Mutating a minibinder against a plasmid stabilization protein

The starting design is a 94-residue minibinder with three helices, modelled against a plasmid stabilization protein from Verrucomicrobiaceae.

Target: MLPAVFHQEAIQELEEAVVWYAERSPRVAARFQEAIEAGVRSAQEHPERHAFLRQTGKRAVRLDRYPYLIVYEQHPGHIWINAIAHEKRHPDYWLGREL

Starting binder: MEPLDELRREYRGALRAARRAGRARLENPPLRERAEENGAVPLGPDPDLRELALKILIEIQEIAQNGDASPESPRFQEAERRIRELRERARRLQ

The binder's third helix lies across a helical face of the target, running from Arg50, which pairs with target Glu37, to Gln65, which meets target Glu23. In the preceding loop, binder Val41 and Leu43 form backbone hydrogen bonds with the target strand at Phe6 and Ala4. Arg19, in the binder's first helix, forms a salt bridge with target Glu15, while Leu31 and Arg34, in the second, reach target Leu99.

Every structure and outcome here is computed, and none is measured in an assay. Each round mutates the best design so far, called the incumbent, and is judged against it.

1. Is the V41L, I58P variant likely to gain or lose affinity? It is likely to lose a great deal, and no reliable complex emerges. Binder Val41 hydrogen-bonds to target Phe6 and packs against Ile11, while binder Ile58 rests on target Val18, Ala22, Pro26 and Ala29. Proline lacks the amide hydrogen a helix needs, making it the natural suspect, though the leucine may contribute.

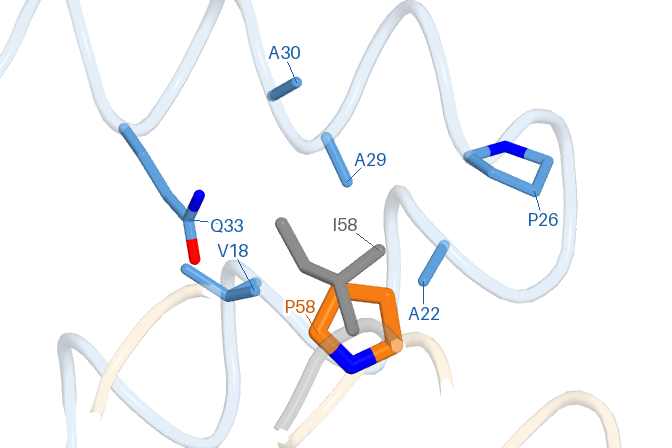
Close-up of I58P with target Val18, Ala22, Pro26 and Ala29, showing the old side chain in gray, the new in orange and target residues in blue. Throughout, dashed lines are the polar contacts of just the one model drawn; some don't hold up in repeat predictions, and the text doesn't count them.

2. How would binding shift if the binder took on Q61V? It would probably strengthen greatly. Gln61, in the binder's third helix, lies against target Val19 and Ala22; valine keeps those contacts and adds Glu23. A compact, nonpolar side chain plausibly suits this patch better than an amide, which is costly to shield from water without a hydrogen-bond partner. The variant becomes the incumbent.

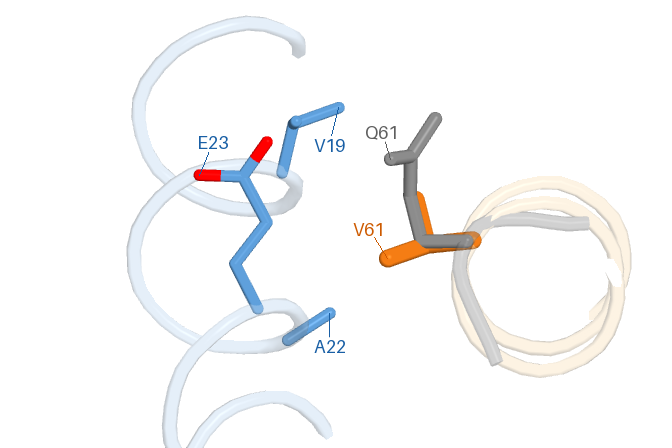
Q61V beside target Val19, Ala22 and Glu23.

3. Does I58L strengthen or weaken the complex? It is predicted to weaken it severely. Binder Ile58 fits closely against target Val18, Ala22, Pro26 and Ala29, whereas leucine loses Val18 and only grazes the others. The two side chains have the same atoms but branch at different points, so this site appears to select for shape as well as hydrophobicity. Isoleucine stays.

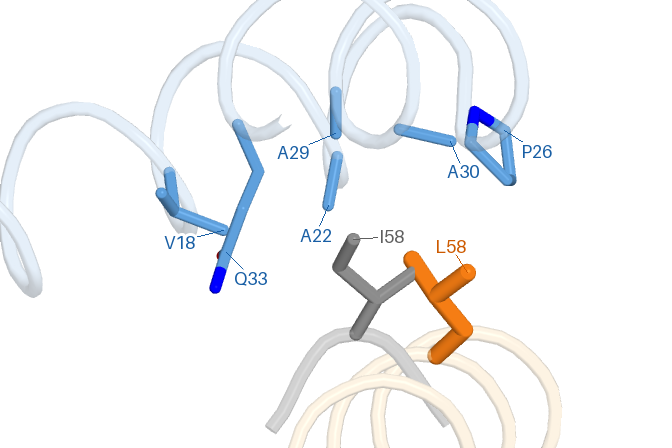
I58L among target Val18, Ala22, Pro26 and Ala29.

4. What does P47A do to binding? Nothing notable; predicted binding holds steady. Pro47, at the start of the binder's third helix, only brushes target Arg41, and alanine only brushes target Glu37. Neither seems to contribute much from the rim of the interface, and the incumbent keeps its proline.

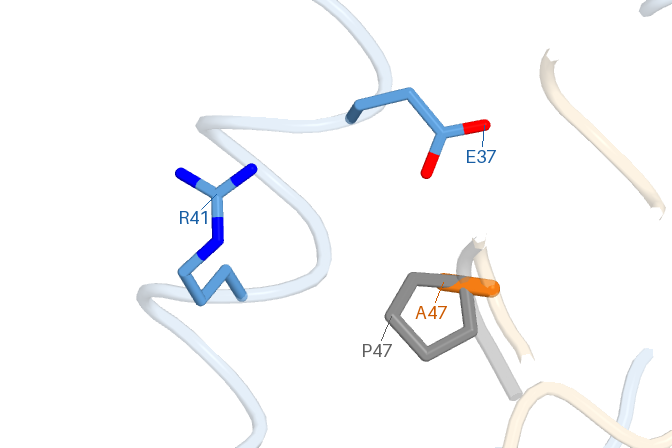
P47A near target Glu37 and Arg41.

5. Would the P45K, Q65V variant outcompete the incumbent? No, it is predicted to lose badly, with no dependable placement on the target. Binder Pro45 has no lasting target contact, though it may stiffen its loop. Binder Gln65 packs against target Glu23 and hydrogen-bonds to its backbone, a bond valine's side chain cannot make. Either loss could matter, and both mutations are dropped.

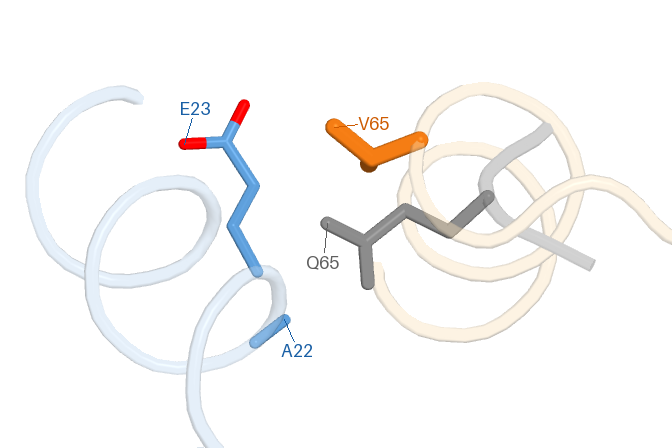
Q65V overlaid on the incumbent's pose, with target Ala22 and Glu23.

6. Is the L54H, E62Y variant likely to gain or lose affinity? It is likely to lose heavily. Binder His54 meets target Leu14 and Gln33 as leucine does, and binder Tyr62 meets target Pro26 as glutamate does. Elsewhere, binder Glu51 loses its backbone hydrogen bond to target Gln33, and binder Arg34 gains a bond to the backbone of target Leu99. These contacts do not explain so large a drop, although a polar histidine may sit poorly beside Leu14.

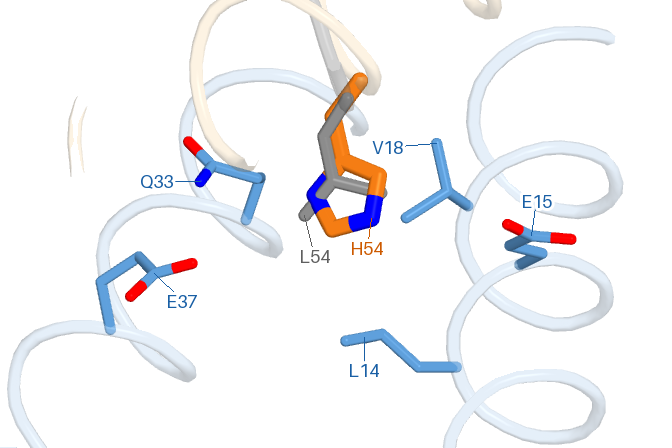
L54H with target Leu14, Val18 and Gln33.

7. How would binding shift with R50E? It would likely weaken sharply, and the model finds no convincing complex. Binder Arg50 packs against target Phe6 and Glu37 and forms a salt bridge with the latter. Glutamate would put one negative charge beside another, probably turning attraction into repulsion. Arginine stays.

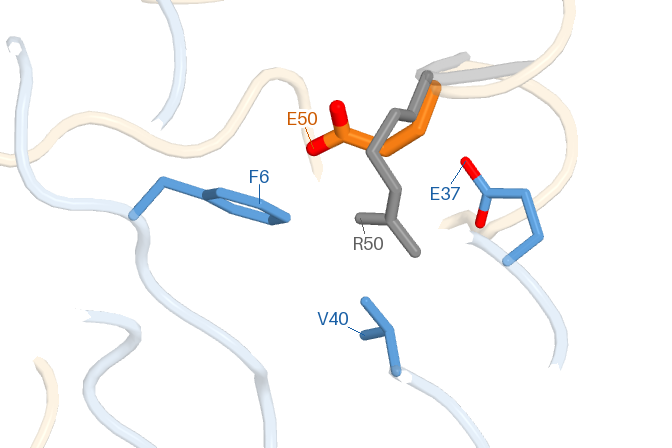
R50E overlaid on the incumbent's pose, with target Phe6, Glu37 and Val40.

8. Does the pair L15P, I58A strengthen or weaken the complex? It is predicted to weaken it drastically, leaving the binder's placement uncertain. Binder Leu15 makes only glancing contact with target Glu15, but proline there could disrupt the first helix. Alanine at binder position 58 is probably too short to cover the surface between target Val18 and Pro26. The two effects cannot be separated.

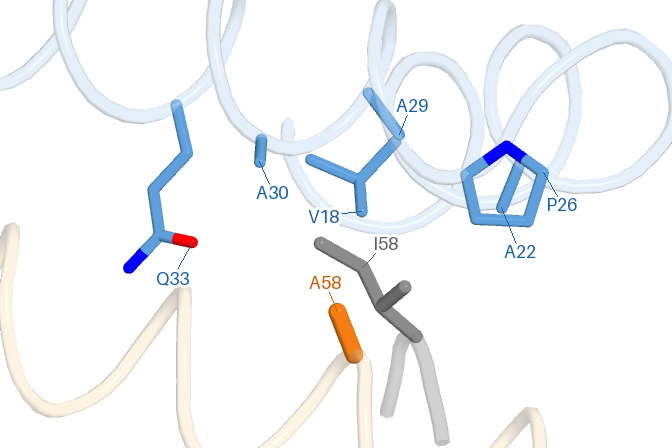
I58A overlaid on the incumbent's pose, with target Val18, Ala22, Pro26 and Ala29.

9. What do L54A and K55L together do to binding? They are predicted to strengthen it. At binder position 54, alanine keeps leucine's contact with target Gln33 but gives up Leu14. Binder Lys55 only grazes target Gln33, and its replacement has no regular target contact. The hydrogen bonds of binder Glu51 and Arg34 change as in round 6, where the outcome is opposite, so they hardly explain the gain. A smaller residue at 54 may let the helix settle better, but neither mutation is tested alone. Both enter the incumbent.

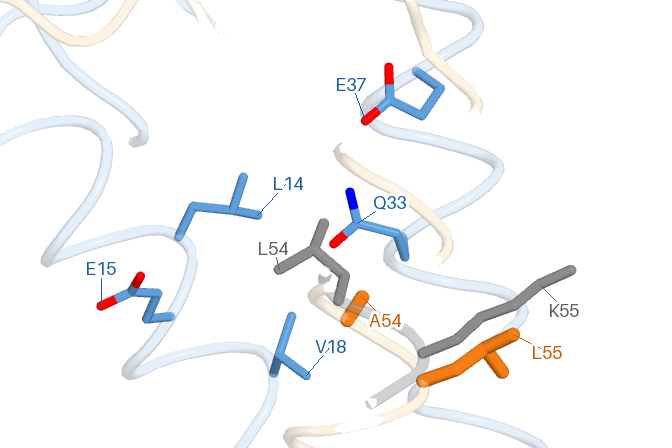
L54A and K55L with target Leu14, Val18 and Gln33.

10. Would the A40E, P47K variant outcompete the incumbent? No, it would plausibly lose by a wide margin, as no trustworthy complex is predicted. Ala40, in the binder's loop, lies against target Trp80, where a longer, charged side chain may be hard to accommodate. Binder Pro47 only skims target Glu37. Its tolerance of alanine points suspicion toward position 40, though that does not clear the lysine.

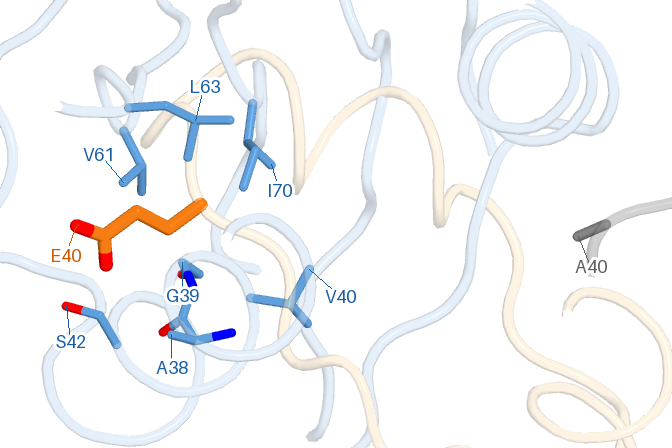
A40E overlaid on the incumbent's pose, with target Ala38, Gly39, Val40 and Ser42.

11. Is the A40M, L57F variant likely to gain or lose affinity? It is likely to lose a lot, and its position on the target is unresolved. Binder Ala40 touches target Trp80, and binder Leu57 nestles against target Glu15, Val18 and Val19. Both replacements are hydrophobic but bulkier, so crowding at either site is a reasonable guess. Neither is kept.

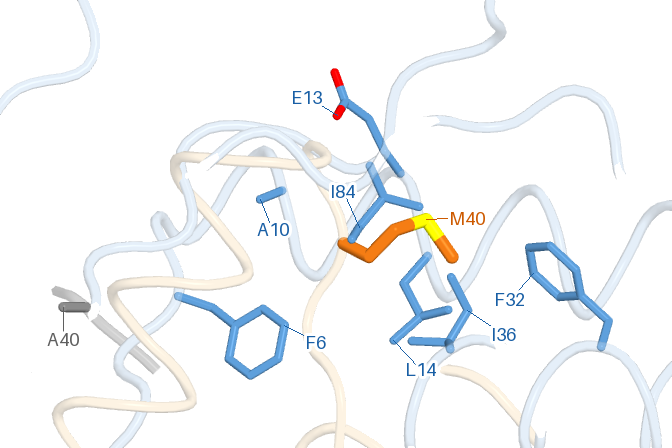
A40M overlaid on the incumbent's pose, with target Phe6, Ala10, Leu14 and Ile36.

12. How would binding shift with G22A and V61Q? It would likely weaken greatly, with no reliable complex. V61Q undoes round 2, returning a polar amide to the spot where valine packs against target Val19, Ala22 and Glu23. That reversal probably costs something, but binder Gly22, which has no persistent target contact, may also matter to the binder's own fold.

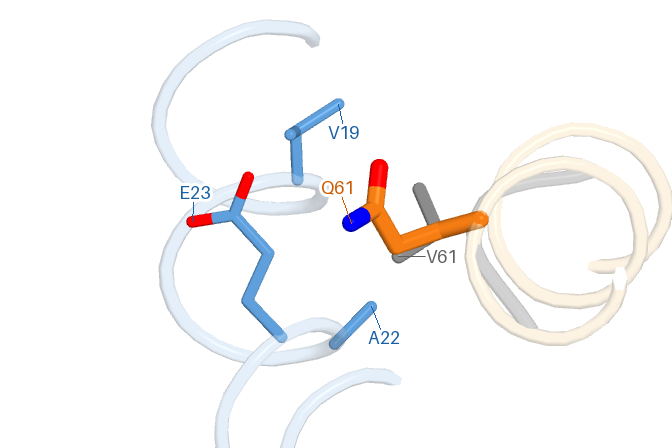
V61Q overlaid on the incumbent's pose, with target Val19, Ala22 and Glu23.

13. Does the pair L15D, R34Q strengthen or weaken the complex? It is predicted to weaken it severely, and the binder finds no settled position. Aspartate at binder position 15 would bring a like charge near target Glu15. Binder Arg34 packs against target Leu99 and hydrogen-bonds to its backbone, which the shorter, neutral glutamine may struggle to reach. Either change could be responsible.

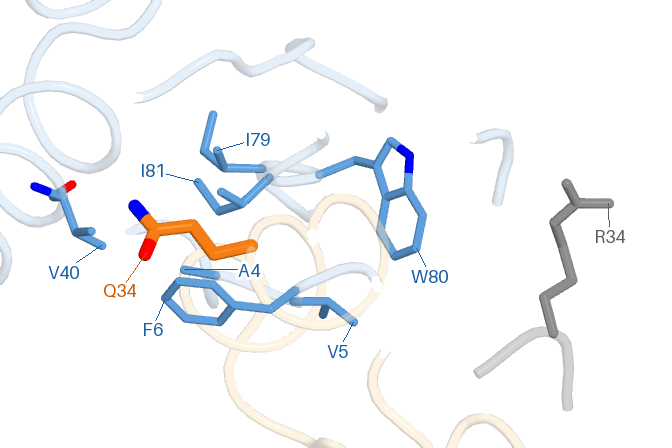
R34Q overlaid on the incumbent's pose, with target Ala4, Val5, Phe6 and Trp80.

14. What does E62D do to binding? It is predicted to weaken it sharply, leaving no credible complex. Binder Glu62 lies against target Pro26, and aspartate keeps the charge while removing one methylene. Shorter reach and aspartate's poorer fit in helices may both count, but this modest contact does not readily explain so large an effect. Glutamate stays.

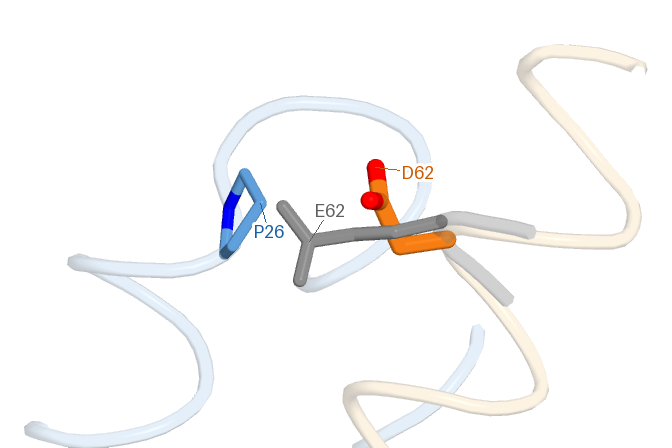
E62D overlaid on the incumbent's pose, with target Pro26.

15. Would the L43W variant outcompete the incumbent? Yes, plausibly it would. Binder Leu43 touches the target in the starting design but no longer does so consistently in the incumbent. Tryptophan restores the backbone hydrogen bond to target Ala4 and packs against Ala4, Phe6, Leu14, Ile36, Glu37 and Val40. Its broad ring seems to fill a largely hydrophobic hollow between the target's strand and helices. Binder Arg19 also gains contact with target Ile11, while binder Leu31, Arg34 and Glu51 give up some contacts, including Arg34's hydrogen bond. The variant becomes the incumbent.

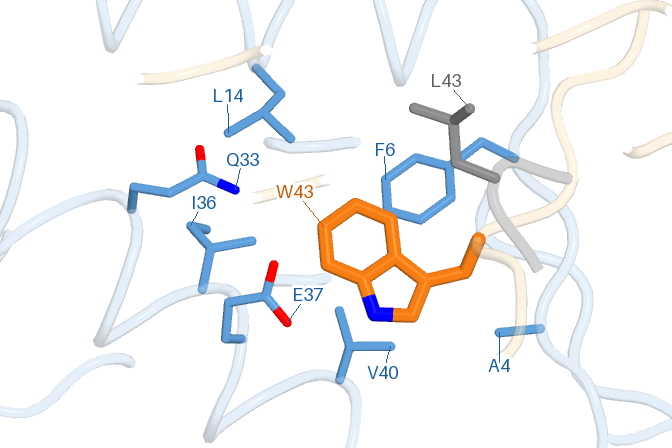
L43W among target Ala4, Phe6, Leu14, Ile36, Glu37 and Val40.

16. Is the L31A, N38Q variant likely to gain or lose affinity? It is likely to lose heavily, with no dependable complex. Binder Leu31 packs against target His78, and binder Asn38 only brushes target Gln8 and Leu99. Trimming the leucine may remove support from this edge of the interface or from the second helix itself, though the longer glutamine could also interfere.

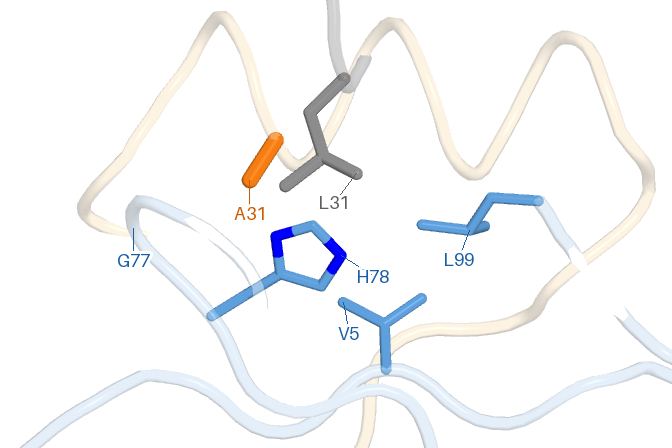
L31A near target Val5, His78 and Leu99.

17. How would binding shift with R12I and A54V? It would probably stay about the same. Isoleucine removes the salt bridge between binder Arg12 and target Glu15. Binder Val54 meets target Gln33 just as alanine does, while binder Ile58 loses contact with target Val18. The salt bridge appears dispensable, unless the valine offsets its loss. The incumbent stands.

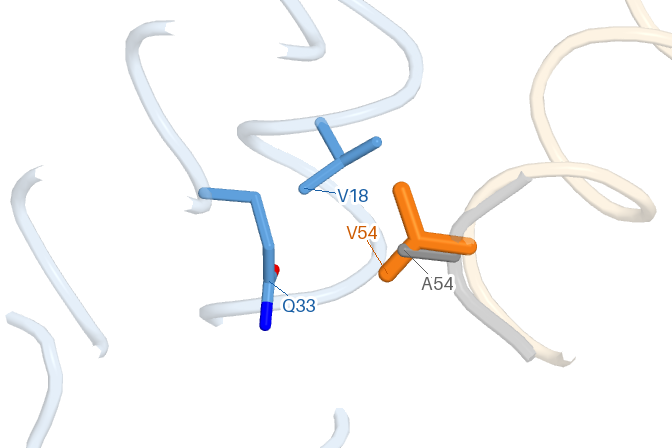
A54V with target Val18 and Gln33.

18. Does the pair L26A, R34K strengthen or weaken the complex? It is predicted to weaken it. Binder Leu26, in a loop, grazes target Val5, and alanine loses that touch. Binder Lys34 lies against target Leu99 as arginine does. Binder Leu31 picks up target Val5, but binder Trp43 loses target Ile36, hinting at a less snug fit. Neither mutation can be singled out, and both are dropped.

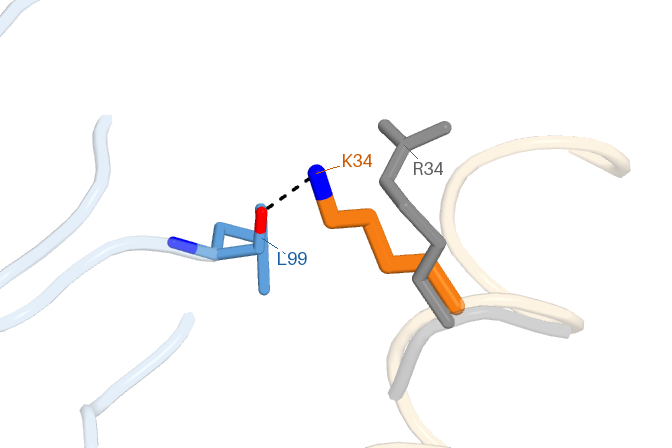
R34K beside target Leu99.

The best design overall is the one from round 15, carrying L43W, L54A, K55L and Q61V. Its modelled interface is confident, and it is predicted to bind far better than the starting design.

Final binder: MEPLDELRREYRGALRAARRAGRARLENPPLRERAEENGAVPWGPDPDLRELAALILIEIVEIAQNGDASPESPRFQEAERRIRELRERARRLQ

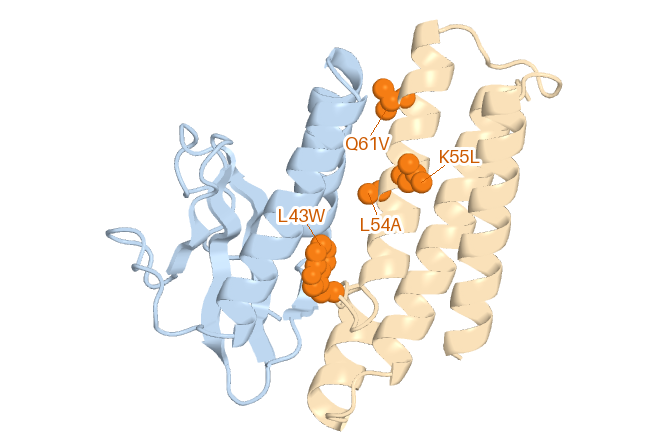
The whole final complex, with the target in pale blue, the binder in pale orange and side chains that differ from the start as orange spheres.

The predictions favor a binder that matches hydrophobic shape to two regions of this target. One is the hollow around target Phe6, Leu14, Ile36 and Val40, which suits tryptophan at binder position 43, in a loop that hydrogen-bonds to the target's strand through positions 41 and 43. The other is the helical patch of target Val18, Val19, Ala22, Pro26 and Ala29, which suits isoleucine at binder position 58 and valine at 61, with Leu57 alongside.

Around these, the predictions favor a positive residue at binder position 50, facing target Glu37, and glutamate at 62, against target Pro26. Less certainly, because the evidence comes from paired mutations, they favor small residues at binder positions 40 and 54, and keeping Leu31, Arg34 and Gln65. The clearest changes to avoid are a negative charge at 50, leucine at 58 and aspartate at 62. Prolines in mid-helix and extra bulk at 40 or 57 also look risky.